Interviewer: How does a helical binder grip a surface crowded with arginines, whose charged tips need polar partners while their long stems suit nonpolar ones? Our target is the general stress protein CsbD from a Betaproteobacteria bacterium.

Target sequence: MKWERIEGNWSEYKLNARTRWSRLTRGDLDRIAGNRERLVGKICEAYGMSAEEAQQQLAAWRAALREVNPLR

Starting design, a 91-residue minibinder: HLSREEIIEIIKRIIRIIKRIIKRIESIKVRLIEILDKTEEEKEESEDDEEKEEELQEIIEIILEILDILNEILDFFLEMLRYFKRLLAAQ

Designer: The binder's first helix faces target Arg18, Thr19 and Arg26, while its second reaches Thr19 and the loop carrying Ser22 and Arg23. Every structure and outcome here is computed, and none is measured. Each variant is compared with the reference, the best design so far.

Interviewer: What does L64H do? The binder's second-helix Leu64 rests against target Ser22 and Arg23.

Designer: Predicted binding is greatly improved, and this becomes the reference. Histidine keeps both contacts and adds a hydrogen bond to Ser22, so a polar ring probably suits this loop better than leucine. Binder Glu61 also gains a salt bridge to target Arg23, and binder Ile33 and Leu78 reach target Thr19 and Ala64, respectively.

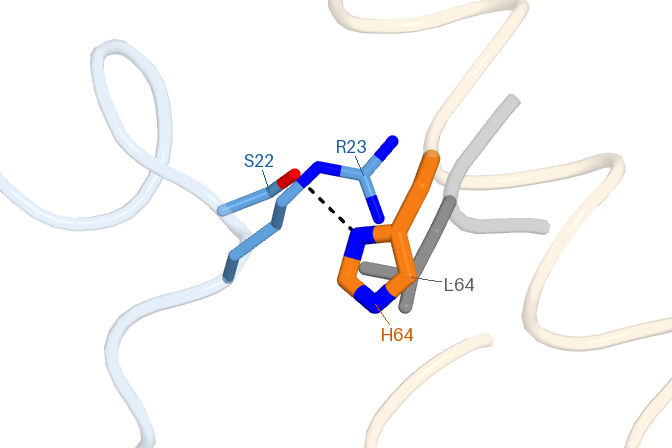
L64H beside target Ser22 and Arg23, with the old side chain gray, the new one orange and target residues blue. Dashes in these pictures mark polar contacts in a single prediction; the text counts only contacts that most of the models share.

Interviewer: And K23H/D37E/E41D, in the first helix? Binder Asp37 forms salt bridges with target Arg18 and Arg26, while Lys23 and Glu41 have no steady partner.

Designer: The predicted effect is positive, and all three carry forward. Glu37 keeps both bridges, the other two still lack steady contacts, and binder Ile33 gains target Leu15. Glutamate's extra reach may help, but no replacement can be credited alone.

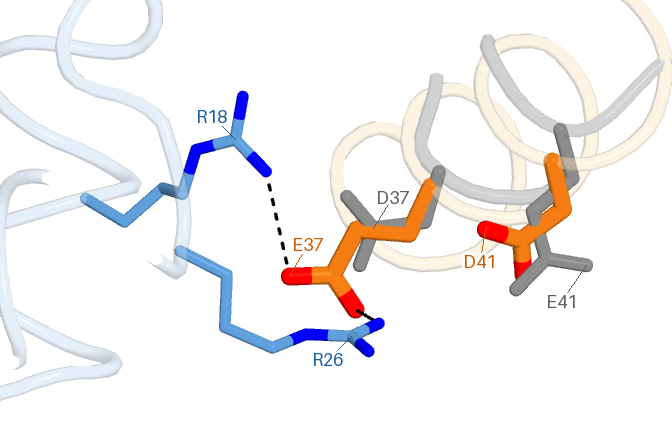
D37E and E41D with target Arg18 and Arg26.

Interviewer: Binder Leu67, in the second helix, lies against target Ser22. What about L67K?

Designer: Predicted affinity decreases sharply, and no reliable bound arrangement emerges. Lysine probably sacrifices nonpolar packing while bringing positive charge toward an already positive surface. Leucine stays.

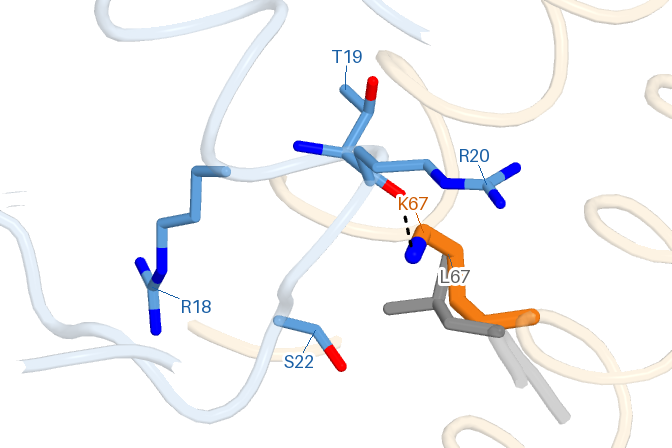
L67K with target Arg18, Thr19, Arg20 and Ser22.

Interviewer: How does E26W/V30N/L78F fare? Binder Glu26 pairs with target Arg66, Val30 touches target Leu15, and Leu78 meets target Ala64.

Designer: Predicted binding is essentially unchanged, so the reference stands. Trp26 trades the salt bridge for contact with target Val68, Asn69 and Pro70. Asn30 retains Leu15, and Phe78 covers Ala64 plus target Glu67 and Val68. The added contacts may merely offset what is lost.

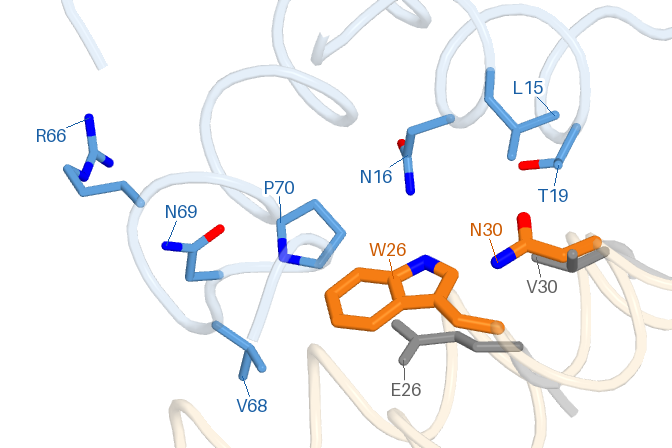
E26W and V30N with target residues including Leu15, Arg66, Val68 and Pro70.

Interviewer: Take K29L/N71S/R82E. Binder Lys29 leans on target Thr19, Asn71 hydrogen-bonds to the backbone of target Thr19 and Arg20, and Arg82 has no steady contact.

Designer: The predicted effect is strongly negative, and the variant is dropped. Its placement is too uncertain to read contacts from. Serine may be too short for those backbone bonds, though either other replacement could contribute.

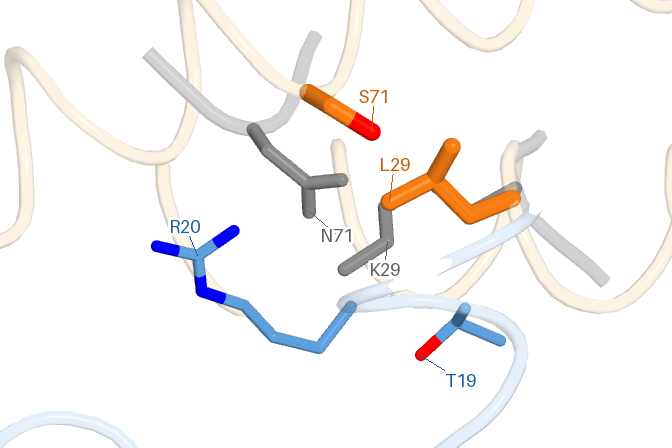
N71S and K29L with target Thr19 and Arg20.

Interviewer: What happens with E40Q, where the binder's first-helix Glu40 forms a salt bridge with target Arg18?

Designer: Predicted binding is reduced, so glutamate stays. Gln40 only grazes Arg18, and binder Ile33 and Glu61 lose target Leu15 and Arg23, respectively. Glutamine is similar in size but neutral, which suggests that the charge matters.

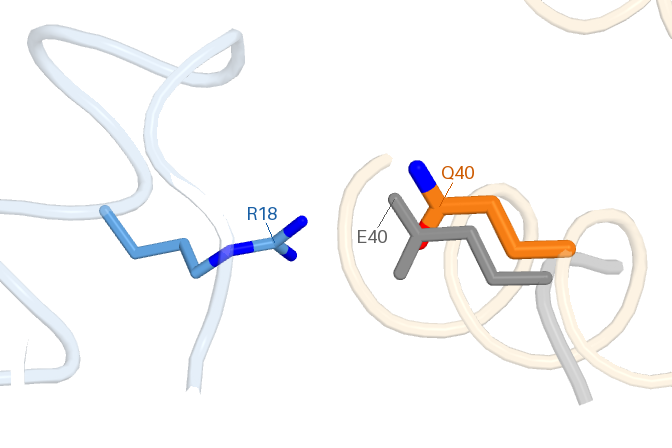
E40Q beside target Arg18.

Interviewer: And E65R? Binder Glu65, in the second helix, just brushes target Arg23.

Designer: The predicted effect is neutral, and the reference is kept. Arg65 has no steady partner, so this position probably lies too far out for a charge reversal to matter.

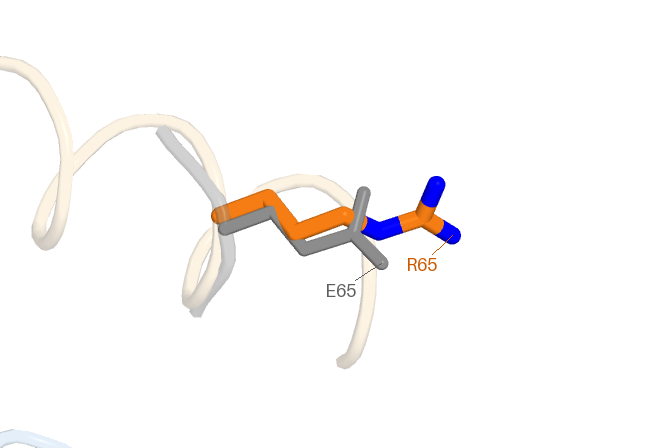
E65R, with no target residue close enough to be drawn.

Interviewer: What of I22V/E26L? Binder Ile22 skims target Arg66, with which binder Glu26 forms its salt bridge.

Designer: Predicted affinity holds about level, and neither is adopted. Val22 lightly touches target Val68, and Leu26 settles against it. The bridge again seems dispensable, at least when nonpolar contact replaces it.

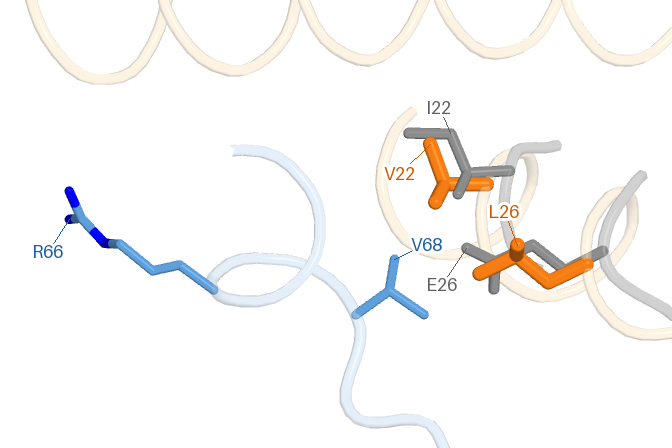
E26L and I22V with target Arg66 and Val68.

Interviewer: Suppose binder Glu65, with its slight contact to target Arg23, goes nonpolar in E65L?

Designer: Predicted binding is about the same, so glutamate remains. Leu65 touches Arg23 just as faintly. Acidic, basic and nonpolar side chains all fare alike here, as expected at an interface's edge.

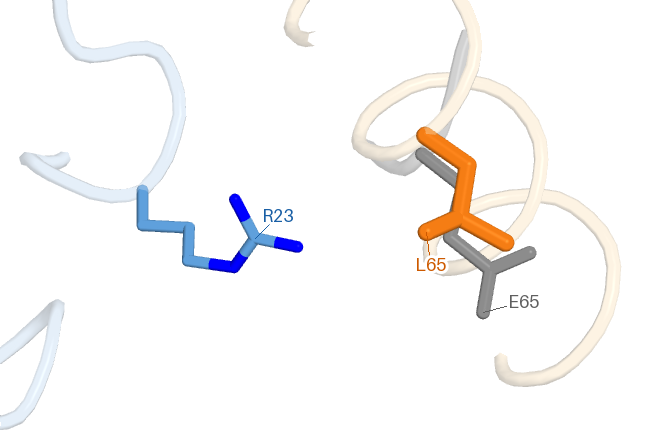
E65L near target Arg23.

Interviewer: Consider K29N/H64A/N71H. Binder Lys29 contacts target Thr19, His64 hydrogen-bonds to target Ser22, and Asn71 bonds to the backbone of target Thr19 and Arg20.

Designer: Predicted affinity decreases steeply, with no dependable docking, and the variant is set aside. Alanine cannot make histidine's side-chain hydrogen bond, and a ring at 71 may fit the backbone poorly. The individual shares cannot be separated.

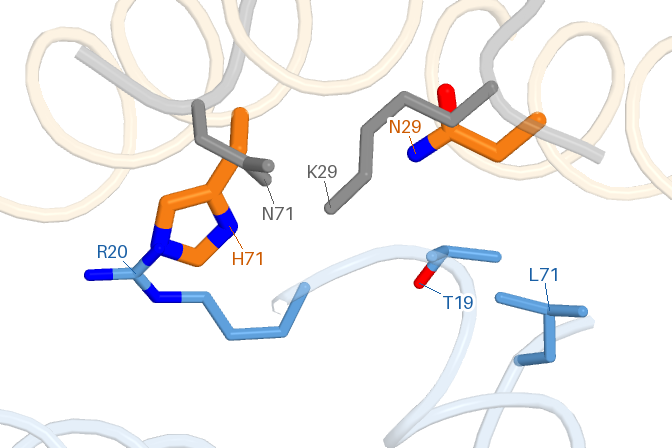
N71H and K29N with target Thr19, Arg20 and Leu71.

Interviewer: What about N71D alone, exchanging the binder's backbone-bonding amide for an acid beside target Arg20?

Designer: The predicted effect is strongly negative, so asparagine stays. The binder shifts, leaving Asp71 only glancing contacts with target Ser22 and Tyr47. Binder Lys29 gains a hydrogen bond to the target's Thr19 backbone, but binder Val30, Glu61 and His64 all lose interactions. Asparagine can donate hydrogen bonds to backbone carbonyls and aspartate cannot, which probably outweighs any attraction to arginine.

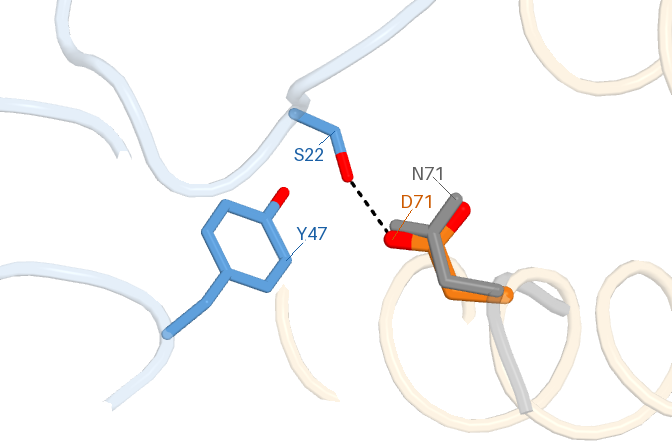
N71D with target Ser22 and Tyr47, with the old binder laid onto the new pose.

Interviewer: How about I33V/L74Y? The binder's first-helix Ile33 sits against target Leu15, Arg18, Thr19 and Ser22, while second-helix Leu74 has no steady contact.

Designer: Predicted affinity increases, making this the reference. Val33 keeps all but Ser22, and Tyr74 brushes target Ala64 and Val68. Binder Leu36 gains target Arg18, while binder Glu37 loses its bridge to target Arg26. The smaller valine may let the helix settle differently, but the contacts do not reveal which replacement helps.

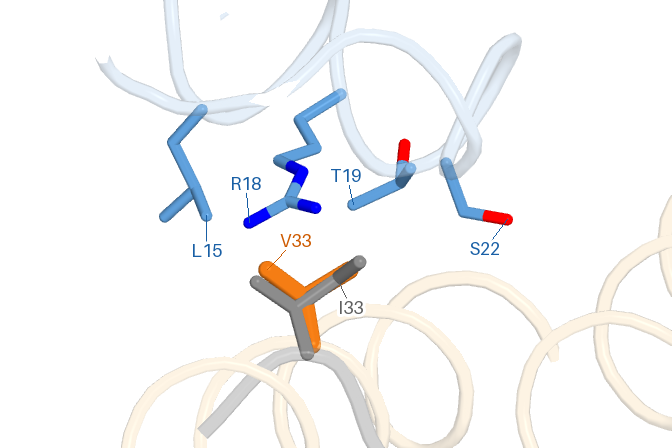
I33V with target Leu15, Arg18, Thr19 and Ser22.

Interviewer: And V30A/N71S/R82H? Binder Val30 touches target Leu15, Asn71 makes its backbone bonds, and Arg82 now pairs with target Glu67.

Designer: Predicted binding is greatly reduced, and none is kept. Ala30 only skims target Thr19, Ser71 makes faint contact with target Thr19 and Arg20, and His82 has no steady partner. Losing the backbone bonds is a plausible cause, consistent with N71D, though the other losses may add to it.

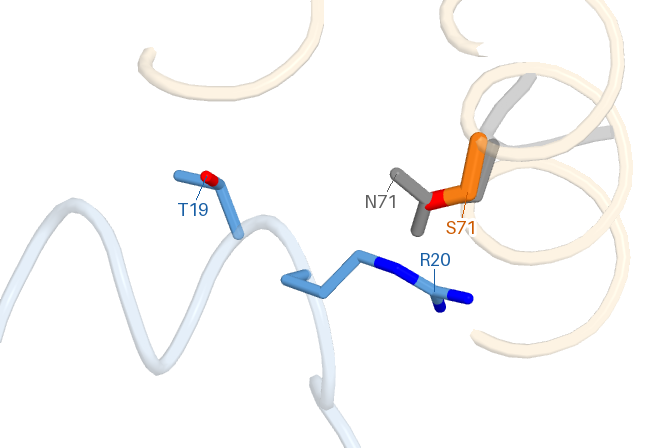
N71S with target Thr19 and Arg20.

Interviewer: What does I11L/E26K/I66E do? Binder Glu26 now just grazes target Val68, and neither isoleucine has a steady target contact.

Designer: There is little change in predicted affinity, and the reference holds. Lys26 hydrogen-bonds to the backbone of target Asn69 and lies against target Pro70 and Leu71, while Leu11 and Glu66 stay unengaged. Binder Lys85 also pairs with target Glu67. Contacts near the target's tail may be too exposed to add much.

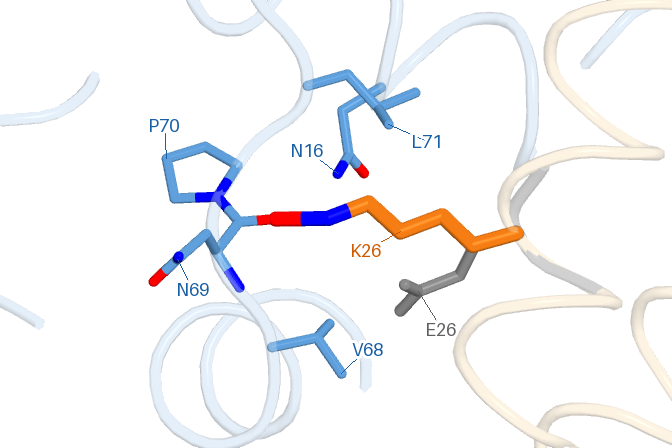
E26K with target residues including Asn69, Pro70 and Leu71.

Interviewer: And E26S, shortening that binder glutamate at the edge of target Val68?

Designer: Again the predicted effect is neutral, and it is not adopted. Ser26 lightly touches target Leu71. This position appears to accept very different sizes and charges.

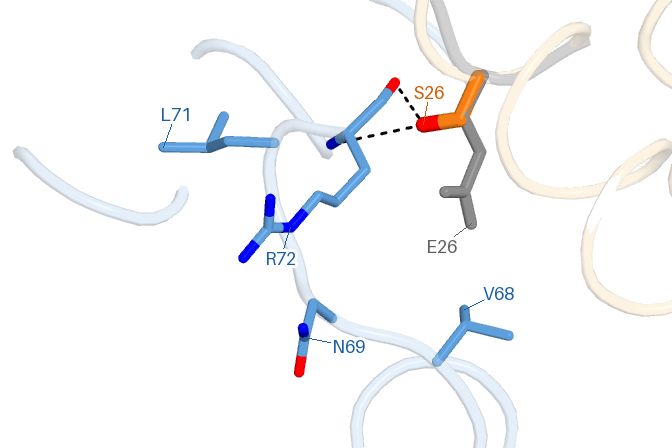
E26S with target Val68, Asn69, Leu71 and Arg72.

Interviewer: Take V30T/E37S/L78R. Binder Val30 meets target Leu15, Glu37 bridges to target Arg18 and rests on target Arg26, and Leu78 contacts target Ala64.

Designer: Predicted binding is roughly unchanged, leaving the reference in place. Thr30 and Ser37 keep only marginal contacts, while Arg78 still meets Ala64. Binder Glu40 gains a bridge to target Arg26, perhaps compensating for the missing acid.

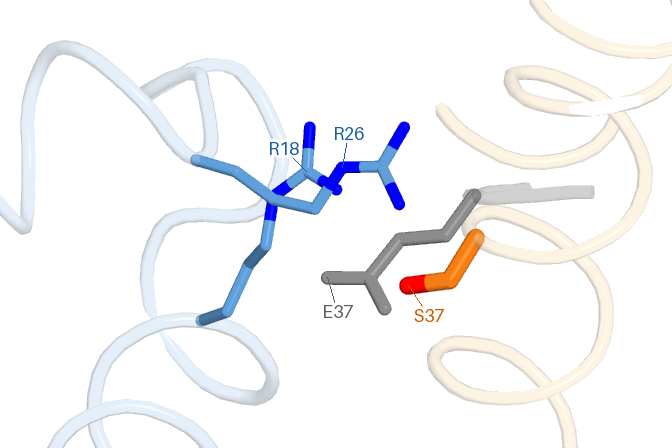
E37S with target Arg18 and Arg26.

Interviewer: What if E40Y puts an aromatic ring in place of the binder acid paired with target Arg18?

Designer: Predicted affinity decreases markedly, so Glu40 remains. Tyrosine scarcely reaches Arg18, binder Leu36 loses that arginine, and binder Asp41 loses a bridge it makes to target Arg26 in the reference. As with glutamine, the missing charge is the likely problem, perhaps worsened by bulk.

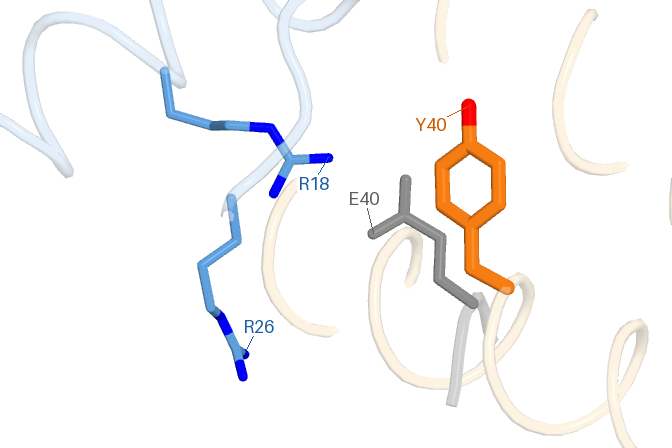
E40Y with target Arg18 and Arg26.

Interviewer: And L78V/E79G, in the second helix? Binder Leu78 rests on target Ala64, and Glu79 has no steady partner.

Designer: The predicted effect is negligible, and neither carries forward. Val78 keeps Ala64, and Gly79 stays unengaged. Binder Glu37 regains its bridge to target Arg26 and binder Lys85 bonds to target Glu67, without net benefit. The Ala64 contact seems undemanding about side-chain size.

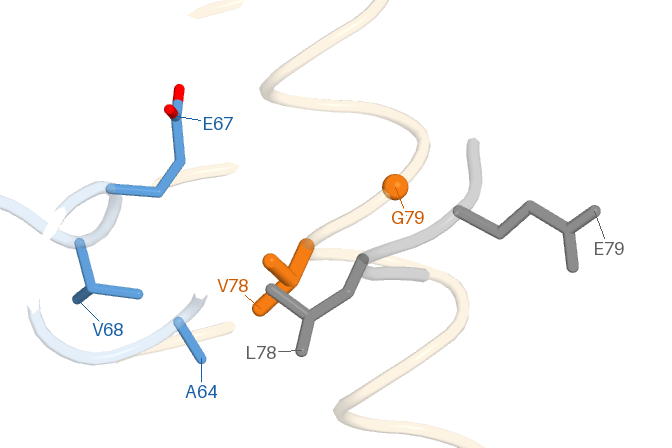
L78V and E79G with target Ala64, Glu67 and Val68.

Interviewer: Which design comes out best overall?

Designer: The one carrying K23H/I33V/D37E/E41D/L64H/L74Y. Its predicted binding is greatly improved over the start, and its interface is modelled with confidence.

Final design: HLSREEIIEIIKRIIRIIKRIIHRIESIKVRLVEILEKTEDEKEESEDDEEKEEELQEIIEIIHEILDILNEIYDFFLEMLRYFKRLLAAQ

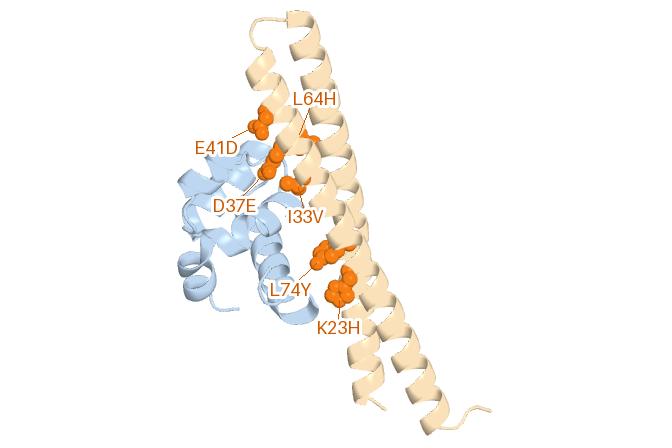
The final complex, with the target pale blue, the binder pale orange and side chains that differ from the start as orange spheres.

Interviewer: So what does this target want from a binder?

Designer: The predictions favor precise polar contacts around target residues 18 to 23: binder Asn71 bonding to the backbone of Thr19 and Arg20, His64 bonding to Ser22, and Glu40 pairing with Arg18. Nonpolar Leu67 sits against target Ser22, while Val33 and Leu36 cover the patch formed by target Leu15, Arg18 and Thr19.

Binder Glu37, Asp41, Asp68 and Asp75 pair with target Arg18, Arg26, Arg23 and Arg20, respectively, though the acid at 37 appears replaceable and the last two are never varied. Binder positions 26, 65 and 78 look permissive, and extra contacts at the rim bring no evident gain. The predictions argue against lysine at 67, removing the charge at 40, and replacing Asn71, even with an acid that seems made for an arginine-rich target.